# Reading a dehydratase interface through minibinder mutations

A phenylalanine at the end of a β-strand marked the binding site, with the strand's backbone available for pairing on one side and loops rich in nonpolar residues on the other. The target was the 3-hydroxyacyl-[acyl-carrier-protein] dehydratase from Cytophagales, an enzyme of fatty acid synthesis.

Target sequence: MLLDNFYSITKKELSAGAGTAVIAINAEHKILQGHFPGQPVVPGVCMMQIVRELTEMAVSKKLRIIEGDNLKFLSIIDPRQNSEIEVTLTTKEENDTYIVTATLFAGATIFFKFKGTLQAI

The starting design was an 82-residue minibinder: QPEEEIEKVPDALSLFSRETFLSQISKSEIEKLRKALEKGEKTLFQVQIINGGLRFKIELELMPAGIKFLLSAIEKFKKENQ

Predicted starting complex, target first:
């Protein structure tokens, strides 16, 4: 779980259907020390896990990612230059699954776009 | 190596083994990567991964350093599996 370790939520309005959050990345985290010395870059796997964890809060269920319809890595996140990352999230329930979209951005800069299917576990 | 570009490729795919990811990159996509690297241009990298019957479509905008990293990883993988 990356919440309250790798990142924290500074603002949230998360619910089933649509939601938003603002997160802050811990720029001093050991993940970023090894990735990479001299230039911290938020790993893509961390962005995917943040989407899963925020989705879990929005629908109040434990989830796993079972399909990635479109995973767009558009710009890197340097947490020294982006102290807060904005997140938009939509969910649509289909039986035991959720069709999820998410965007991680700051101002006009879009870092990551996710569209996929998560499943209740 | 510019760590920005490295990061988009390997860790975006924690759901897959390195073999699963690298083995499913098409020859045409590899050639597109090589041409972009020769020109010093960014490119949109696309791959569809089938894993356990599940489908994942990945899109990355890669700068030349990320292209170089990915091509190196592909070449190393091919040598290890000859």
């Amino acid at each position: 779980m990356l919440l309250d370790n790798f990142y924290s939520i500074t603002k949230k309005e998360l619910s089933a259907g649509a939601g938003t959050a603002v997160i802050a990345i811990n720029a001093e985290h050991k993940i970023l020390q090894g990735h990479f010395p001299g230039q911290p870059v938020v790993p893509g796997v961390c962005m995917m896990q943040i989407v899963r964890e925020l989705t879990e809060m929005a629908v109040s269920k434990k989830l796993r990612i079972i399909e990635g319809d479109n995973l767009k890595f558009l710009s890197i996140i340097d947490p020294r230059q982006n102290s807060e990352i904005e997140v938009t999230l939509t969910t649509k329930e289909e039986n035991d699954t959720y069709i999820v979209t998410a965007t991680l951005f700051a101002g006009a800069t879009i870092f990551f776009k996710f569209k996929g299917t998560l499943q209740a576990i | 190596q510019p760590e920005e570009e490295i990061e988009k490729v390997p860790d975006a795919l924690s759901l897959f083994s390195r073999e699963t990811f690298l083995s499913q990159i098409s020859k045409s996509e590899i050639e597109k990567l090589r041409k972009a690297l020769e020109k010093g241009e960014k490119t949109l990298f696309q791959v569809q991964i089938i894993n356990g019957g599940l489908r994942f479509k990945i899109e990355l905008e890669l700068m030349p350093a990320g292209i170089k990293f990915l091509l190196s990883a592909i070449e190393k993988f091919k040598k290890e599996n000859q």

The binder laid its first helix against the target's loops and paired its second strand with the target strand ending at Phe73. All structures and binding effects described here were computed, and none was measured in a laboratory. Each design was made from the parent, meaning the best design up to that point, and compared with it. Mutations were always in the binder.

1. Asp11, a helix residue resting on target Pro43 and Val45, was mutated to Gln. This was predicted to improve binding greatly, and the design became the parent. Gln11 lay against target Val41, Pro43, Met47, Phe73 and Ile76, hydrogen-bonded to the backbone of Val42, and made a main-chain bond with Gly44. Binder Glu4 and Ser14 also gained hydrogen bonds. A longer, neutral amide probably suited this largely nonpolar recess, since it costs less to bury than a carboxylate and can donate hydrogen bonds.

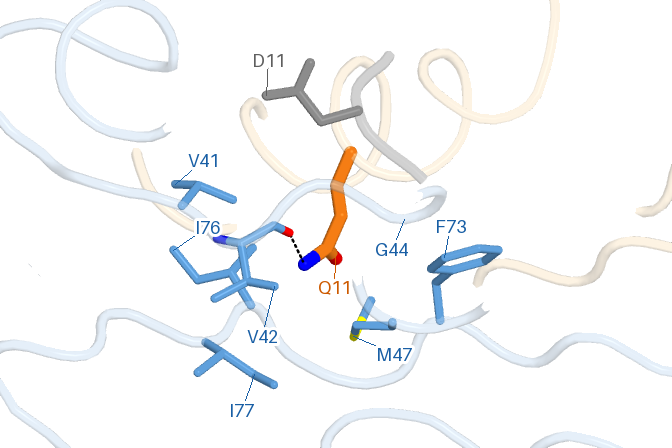
Asp11 to Gln, with the old binder laid onto the new pose, the old side chain gray, the new one orange, and target residues including Val42, Met47 and Phe73 blue. In every panel, a dashed line is a polar contact in that particular model; the description keeps to bonds found in a majority of the models.

2. Next along the helix, Ala12, which touched target Phe73, was changed to Tyr. The mutation was predicted to impair binding severely and was dropped. No reliable bound arrangement emerged, so there were no new contacts to inspect. The likeliest explanation was that a phenol ring could not fit where a methyl group had sat.

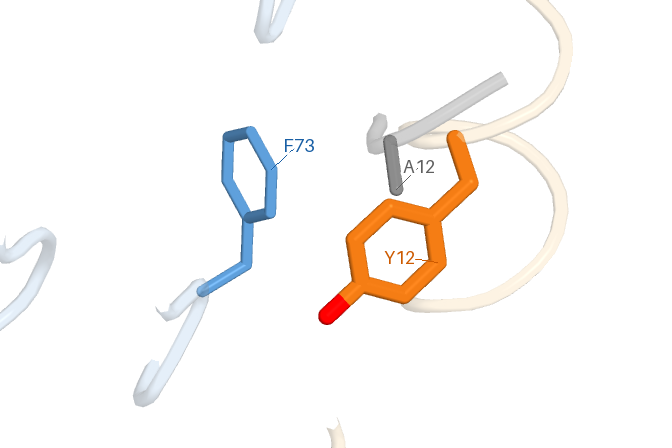
Ala12 to Tyr beside target Phe73.

3. Ala12 to Tyr, facing target Phe73, was combined with Glu59 to Gln in the strand. Glu59 had hydrogen-bonded to target Asn70, leaned on Lys72, and paired its backbone with Leu71 and Phe73. Together the mutations were predicted to impair binding greatly, and the parent stayed. Tyr12 reached Phe73, but binder Gln11 lost touch with that ring and with Pro43, while Gln59 lacked the Asn70 bond. Given design 2, the tyrosine could have accounted for the loss by itself.

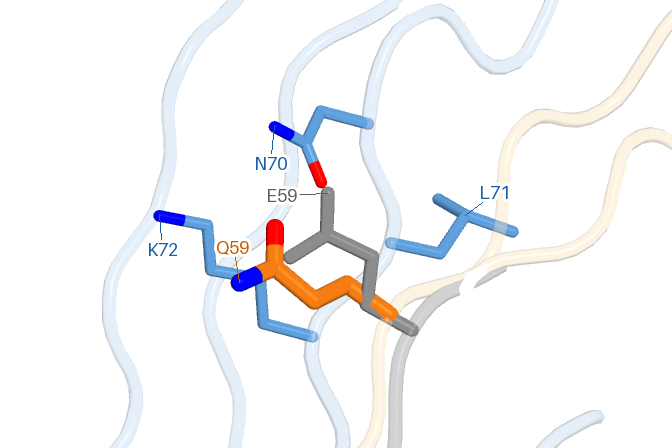
Glu59 to Gln with target Asn70, Leu71 and Lys72.

4. The strand received Leu54 to Ala, Lys57 to Asn and Leu60 to Met. The leucines had touched target Ile66 and Phe73, respectively, and the Lys57 backbone had paired with Gly68 and Leu71. Predicted binding was essentially unchanged, so the parent was kept. Ala54 only grazed Ile66, Asn57 added a hydrogen bond to the target Asp69 backbone, and Met60 stayed on Phe73. Either each change mattered little or their effects cancelled.

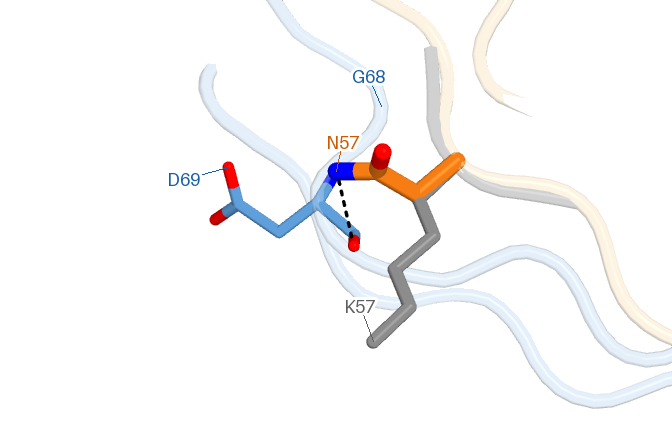
Lys57 to Asn near target Gly68 and Asp69.

5. This design carried Glu4 to His, Lys8 to Trp and Glu59 to Leu. Glu4 had bonded to target Ser75 and touched Ile76, Lys8 had bonded to the Leu74 backbone, and Glu59 to Asn70. The set was predicted to impair binding sharply and was discarded. Neither His4 nor Trp8 held a stable contact, Leu59 kept the strand pairing without the Asn70 bond, and binder Gln11 lost target Val42 and Pro43. Removing polar contacts from both helix and strand may have loosened the whole fit.

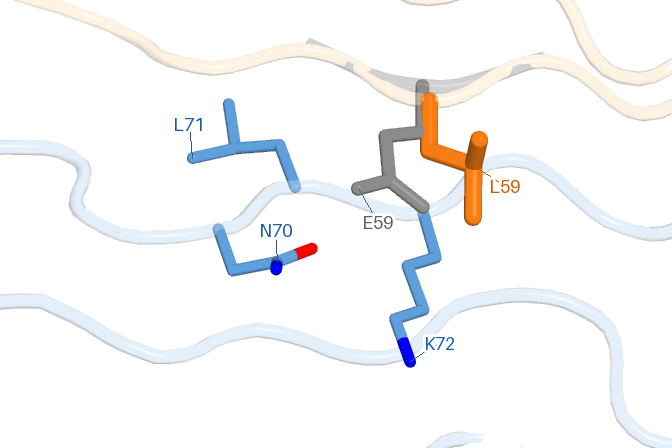
Glu59 to Leu alongside target Asn70, Leu71 and Lys72.

6. Lys57, paired with target Gly68 and Leu71, became Ala, while Leu60, on target Phe73, became Tyr. These mutations were predicted to impair binding and were not retained. Ala57 preserved the pairing and Tyr60 still met Phe73, so the contacts did not explain the decline.

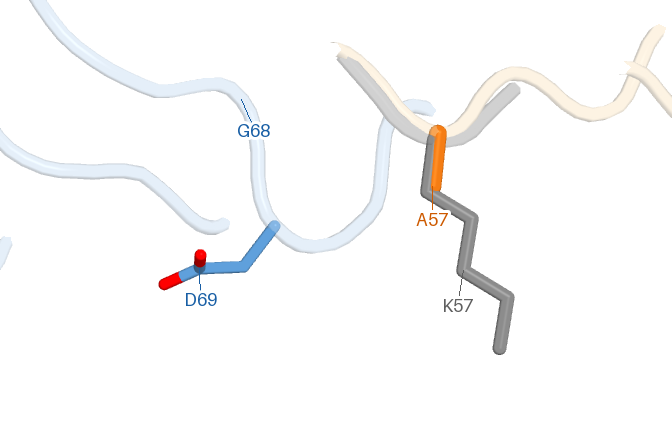
Lys57 to Ala with target Gly68 and Asp69.

7. Glu4 to His was joined by Ser14 to Ala. Glu4 had contacted target Ser75 and Ile76, and Ser14 had hydrogen-bonded to the backbone of Gly44 and Val45. The pair was predicted to impair binding greatly, leaving the parent in place. The variant could not be placed on the target with confidence. Loss of the serine hydroxyl was a plausible cause, although His4 had also appeared in design 5 and could have shared the blame.

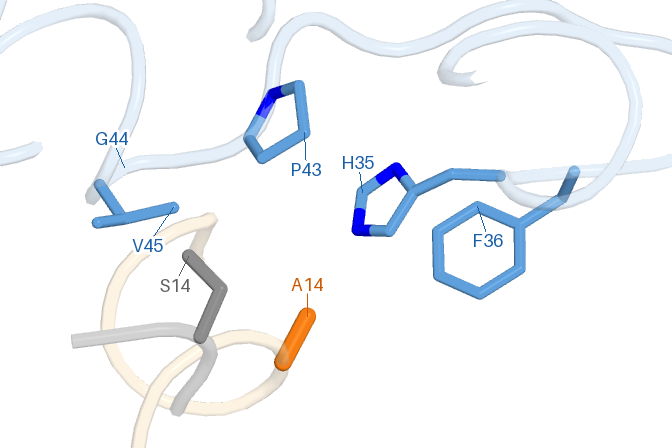
Ser14 to Ala, laid onto the earlier design's pose, near target His35, Gly44 and Val45.

8. The helix took Gln11 to Val, Ser14 to Leu and Leu15 to Asn. Gln11 and Ser14 had bonded to the target backbone between Val42 and Val45, and Leu15 had nestled against Gly44, Val45, Met48 and Phe73. Binding was predicted to be severely impaired, and the design was set aside. No dependable complex was obtained. Hydrogen-bonding side chains had become nonpolar and a nonpolar one polar, which probably mismatched the helix to its site.

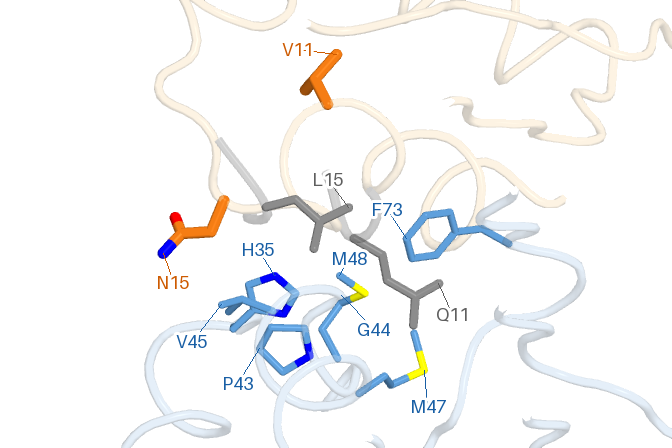
Gln11 to Val and Leu15 to Asn, laid onto the earlier design's pose, among target residues including Gly44, Met47, Met48 and Phe73.

9. Glu4, beside target Ser75 and Ile76, was mutated to Trp, and Ser14, bonded to target Gly44 and Val45, to His. The combination was predicted to impair binding, and the parent stood. Trp4 found no lasting partner. His14 touched and hydrogen-bonded to target His35 instead of the backbone, and binder Gln11 lost its bond to Val42. The new interaction apparently did not repay those given up.

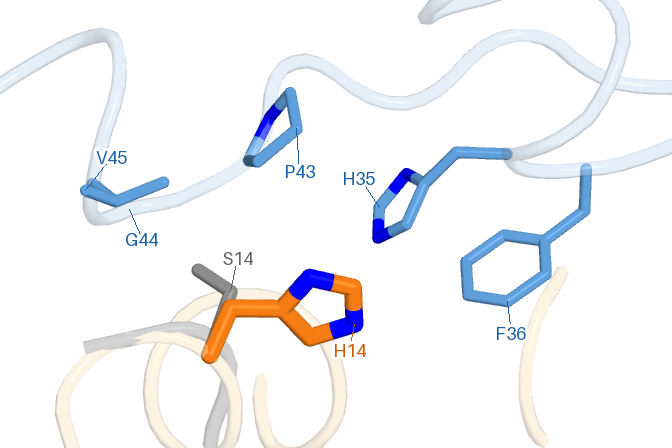
Ser14 to His with target His35, Gly44 and Val45.

10. Pro10 to Met, Leu54 to Val and Lys57 to Asn came together. Pro10 had touched target Phe36, Leu54 had touched Ile66, and Lys57 had paired with Gly68 and Leu71. This design was predicted to improve binding and became the parent. Met10 stayed on Phe36, Val54 reached Glu67 as well as Ile66, and Asn57 bonded to the Asp69 backbone, although binder Glu4 and Lys8 lost hydrogen bonds. Replacing proline may have steadied the helix, and valine favors strands, but no single mutation could be credited.

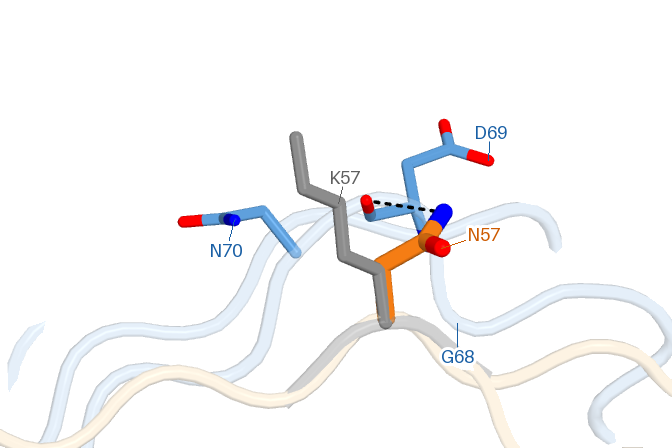
Lys57 to Asn beside target Gly68, Asp69 and Asn70.

11. Asn57 to Tyr and Glu59 to Leu replaced the side chains that hydrogen-bonded to target Asp69 and Asn70. They were predicted to impair binding, and neither was kept. The strands remained paired, but those side-chain bonds disappeared, as did the bond from binder Ser14 to target Val45. This suggested that polar side chains here added something beyond the backbone pairing.

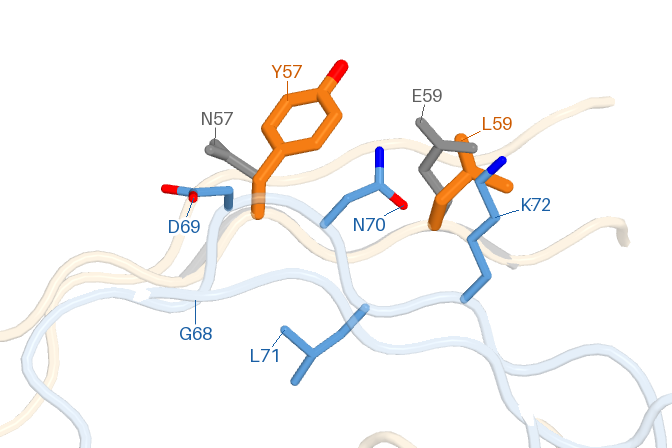
Asn57 to Tyr and Glu59 to Leu along target Gly68 through Lys72.

12. Phe56, a strand residue lying on target Gly68 and Leu71, was changed to His. The prediction for binding hardly moved, and the parent was retained. His56 brushed target Met48, Ile65, Gly68 and Leu71, while binder Leu15 picked up Leu71 and binder Val54 traded Glu67 for Ile65. Small adjustments nearby may have compensated for the smaller, more polar ring.

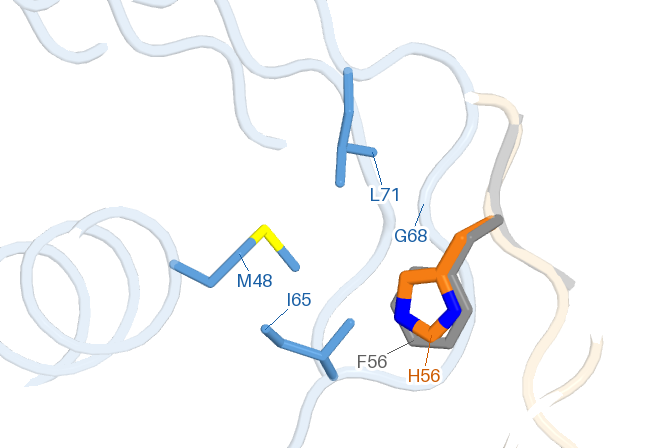
Phe56 to His among target Met48, Ile65, Gly68 and Leu71.

13. Glu7, on target Phe36 and Val41, became Leu, and Val54, on target Ile66 and Glu67, became Ala. The mutations were predicted to improve binding, and both passed into a new parent. Leu7 settled against target Gln39, Val41 and Ile76, and Ala54 kept Ile66. Binder Ser14 and Leu15 gained contact with target His35 and Leu71, respectively. Leucine plausibly suited the nonpolar loop surface better than a charge did, though its effect was not isolated.

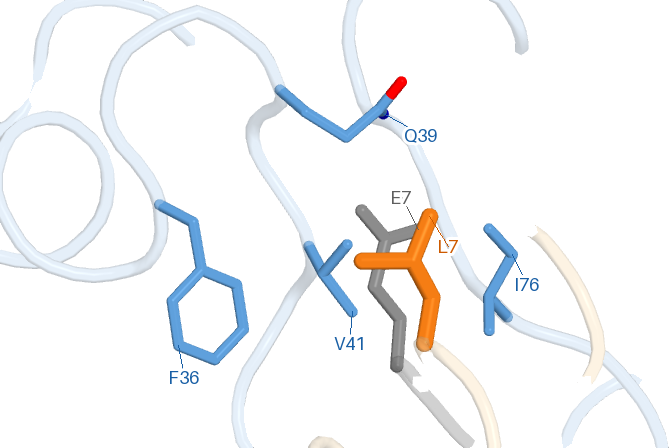
Glu7 to Leu with target Phe36, Gln39, Val41 and Ile76.

14. Ile58, which sat against target Leu71 and Phe73, was mutated to Glu. On its own, this was predicted to impair binding greatly, and it was rejected. Glu58 still touched Phe73, but both it and binder Phe56 lost Leu71. Burying a carboxylate among hydrophobic side chains probably carried a heavy cost in lost hydration.

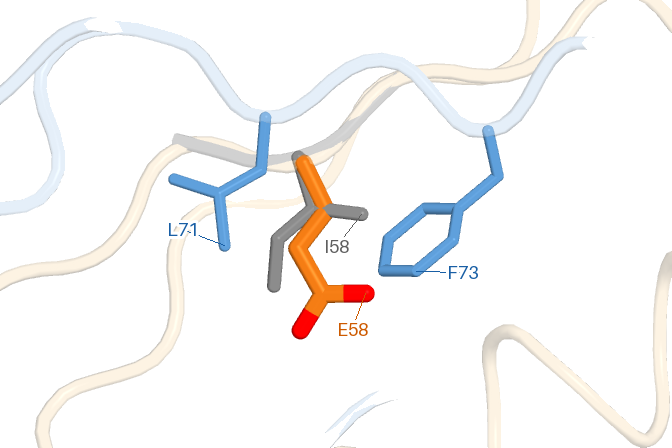
Ile58 to Glu facing target Leu71 and Phe73.

15. Leu7 to Val was paired with Leu60 to Arg. Leu7 had contacted target Gln39, Val41 and Ile76, and Leu60 had contacted Phe73. Binding was predicted to be impaired, so the parent remained. Val7 exchanged Gln39 for Phe36, Arg60 stayed on Phe73, and binder Ser14 lost target His35, Pro43 and Val45. The shorter valine may have shifted the helix, or the arginine's charge may have been unwelcome.

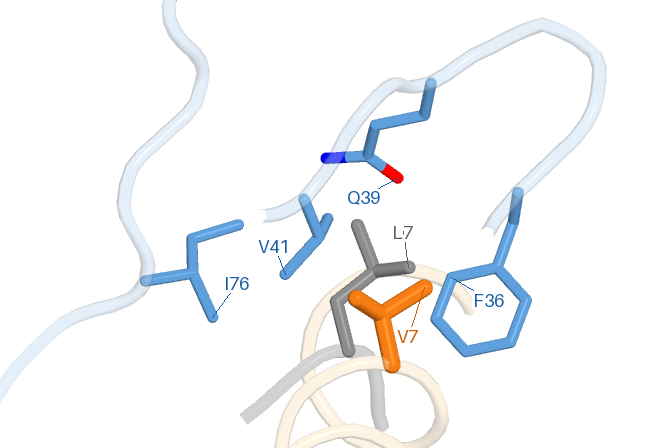
Leu7 to Val near target Phe36, Gln39, Val41 and Ile76.

16. Arg55, whose main chain hydrogen-bonded with target Gly68, was changed to Thr. Binding was predicted to stay about the same, and the mutation was not carried forward. Thr55 made the same bond, as might be expected where the contact ran through the backbone alone.

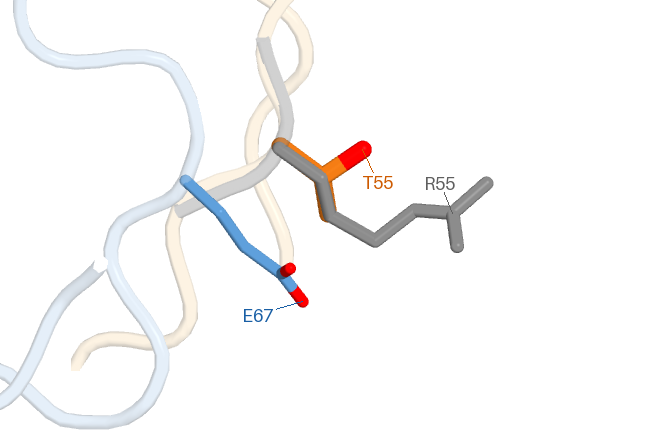
Arg55 to Thr beside target Glu67.

17. Ala12 to Phe and Leu15 to Trp altered helix residues that both touched target Phe73, with Leu15 also meeting Gly44, Met48 and Leu71. The two were predicted to impair binding severely and were abandoned. Trp15 kept the leucine's partners, but Phe12 scarcely met Phe73. Binder Gln11 lost target Gly44 and Met47, and binder Ser14 lost Pro43. The added bulk probably pushed the helix out of its seat.

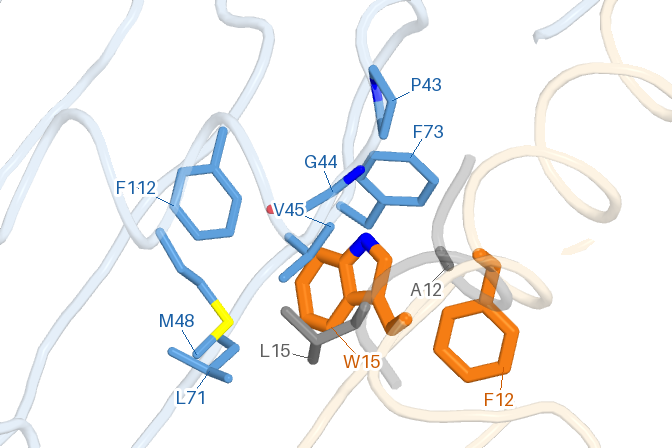
Leu15 to Trp and Ala12 to Phe, with target residues including Gly44, Met48, Leu71 and Phe73.

18. Ala12, against target Phe73, was mutated to Val. This was predicted to impair binding, and the parent kept its alanine. Val12 maintained the contact, but binder Ser14 lost target Pro43 and its main-chain bond with Val45, and binder Leu15 lost Leu71. The milder penalty than with tyrosine fitted a tight space in which even modest extra volume disturbed the helix.

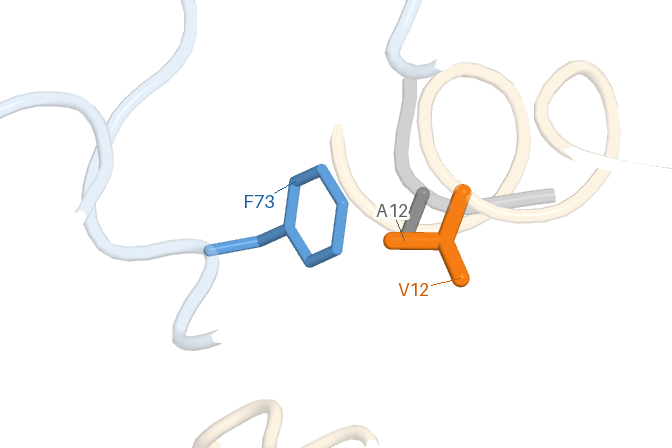
Ala12 to Val next to target Phe73.

19. Ile58, in contact with target Leu71 and Phe73, became Trp. The mutation was predicted to impair binding greatly and was not adopted. Trp58 retained only Phe73, and binder Ser14 lost its main-chain bond with target Val45. Since glutamate had also lost Leu71, the position seemed to need a suitable shape as well as hydrophobic character.

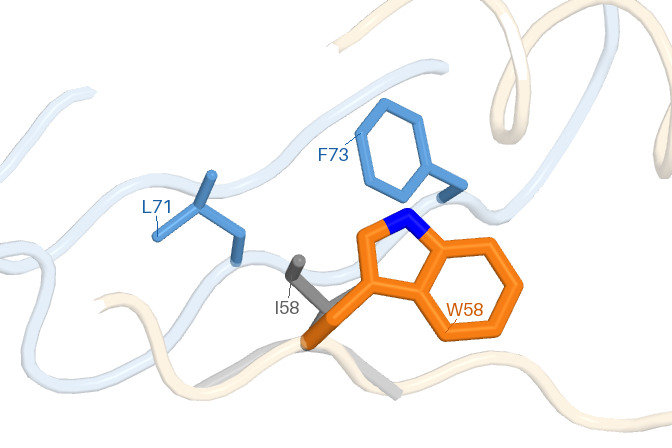
Ile58 to Trp with target Leu71 and Phe73.

The best design overall was design 13, which was predicted to bind far better than the start and had a confidently modelled interface. It carried Glu7 to Leu, Pro10 to Met, Asp11 to Gln, Leu54 to Ala and Lys57 to Asn.

Final sequence: QPEEEILKVMQALSLFSRETFLSQISKSEIEKLRKALEKGEKTLFQVQIINGGARFNIELELMPAGIKFLLSAIEKFKKENQ

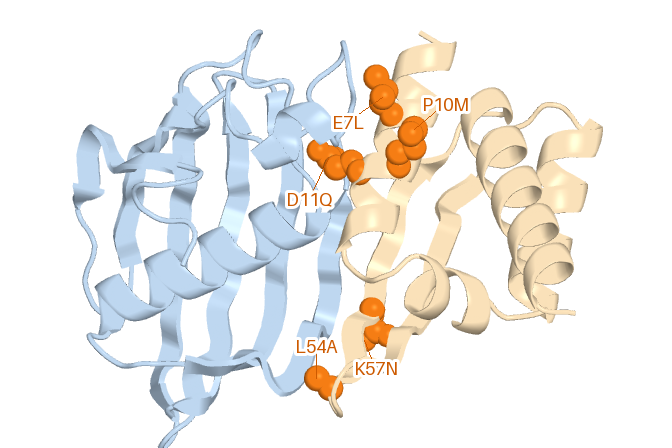
The whole final complex, with the target pale blue, the binder pale orange, and side chains that differ from the start as orange spheres.

The predictions favored a binder that enclosed target Phe73 and Leu71 with closely fitted nonpolar residues: Ala12 and Leu15 from the helix, and Ile58 and Leu60 from the strand. Single mutations supported a very small side chain at binder position 12 and a medium aliphatic one at 58. The evidence for the two leucines came only from contacts and combined mutations.

Along the helix, they favored neutral polar side chains able to reach the target's backbone. Gln11 gave the largest predicted gain, and in the final model it bonded to the backbone of target Gly44, Ser75 and Ile77. Binder Ser14 held target Gly44 and Val45, and every design that replaced it fared worse, though always alongside other mutations. Nonpolar residues at binder positions 7 and 10, facing the loops, accompanied further gains.

Along the strand, they favored backbone pairing with target Gly68, Leu71 and Phe73, supplemented by hydrogen bonds from binder Asn57 and Glu59. Binder positions 54, 55 and 56 tolerated the substitutions tried. The things to avoid were added bulk at position 12, a charge or a large ring at 58, and combinations that stripped the hydrogen-bonding side chains from 11, 14 or 59.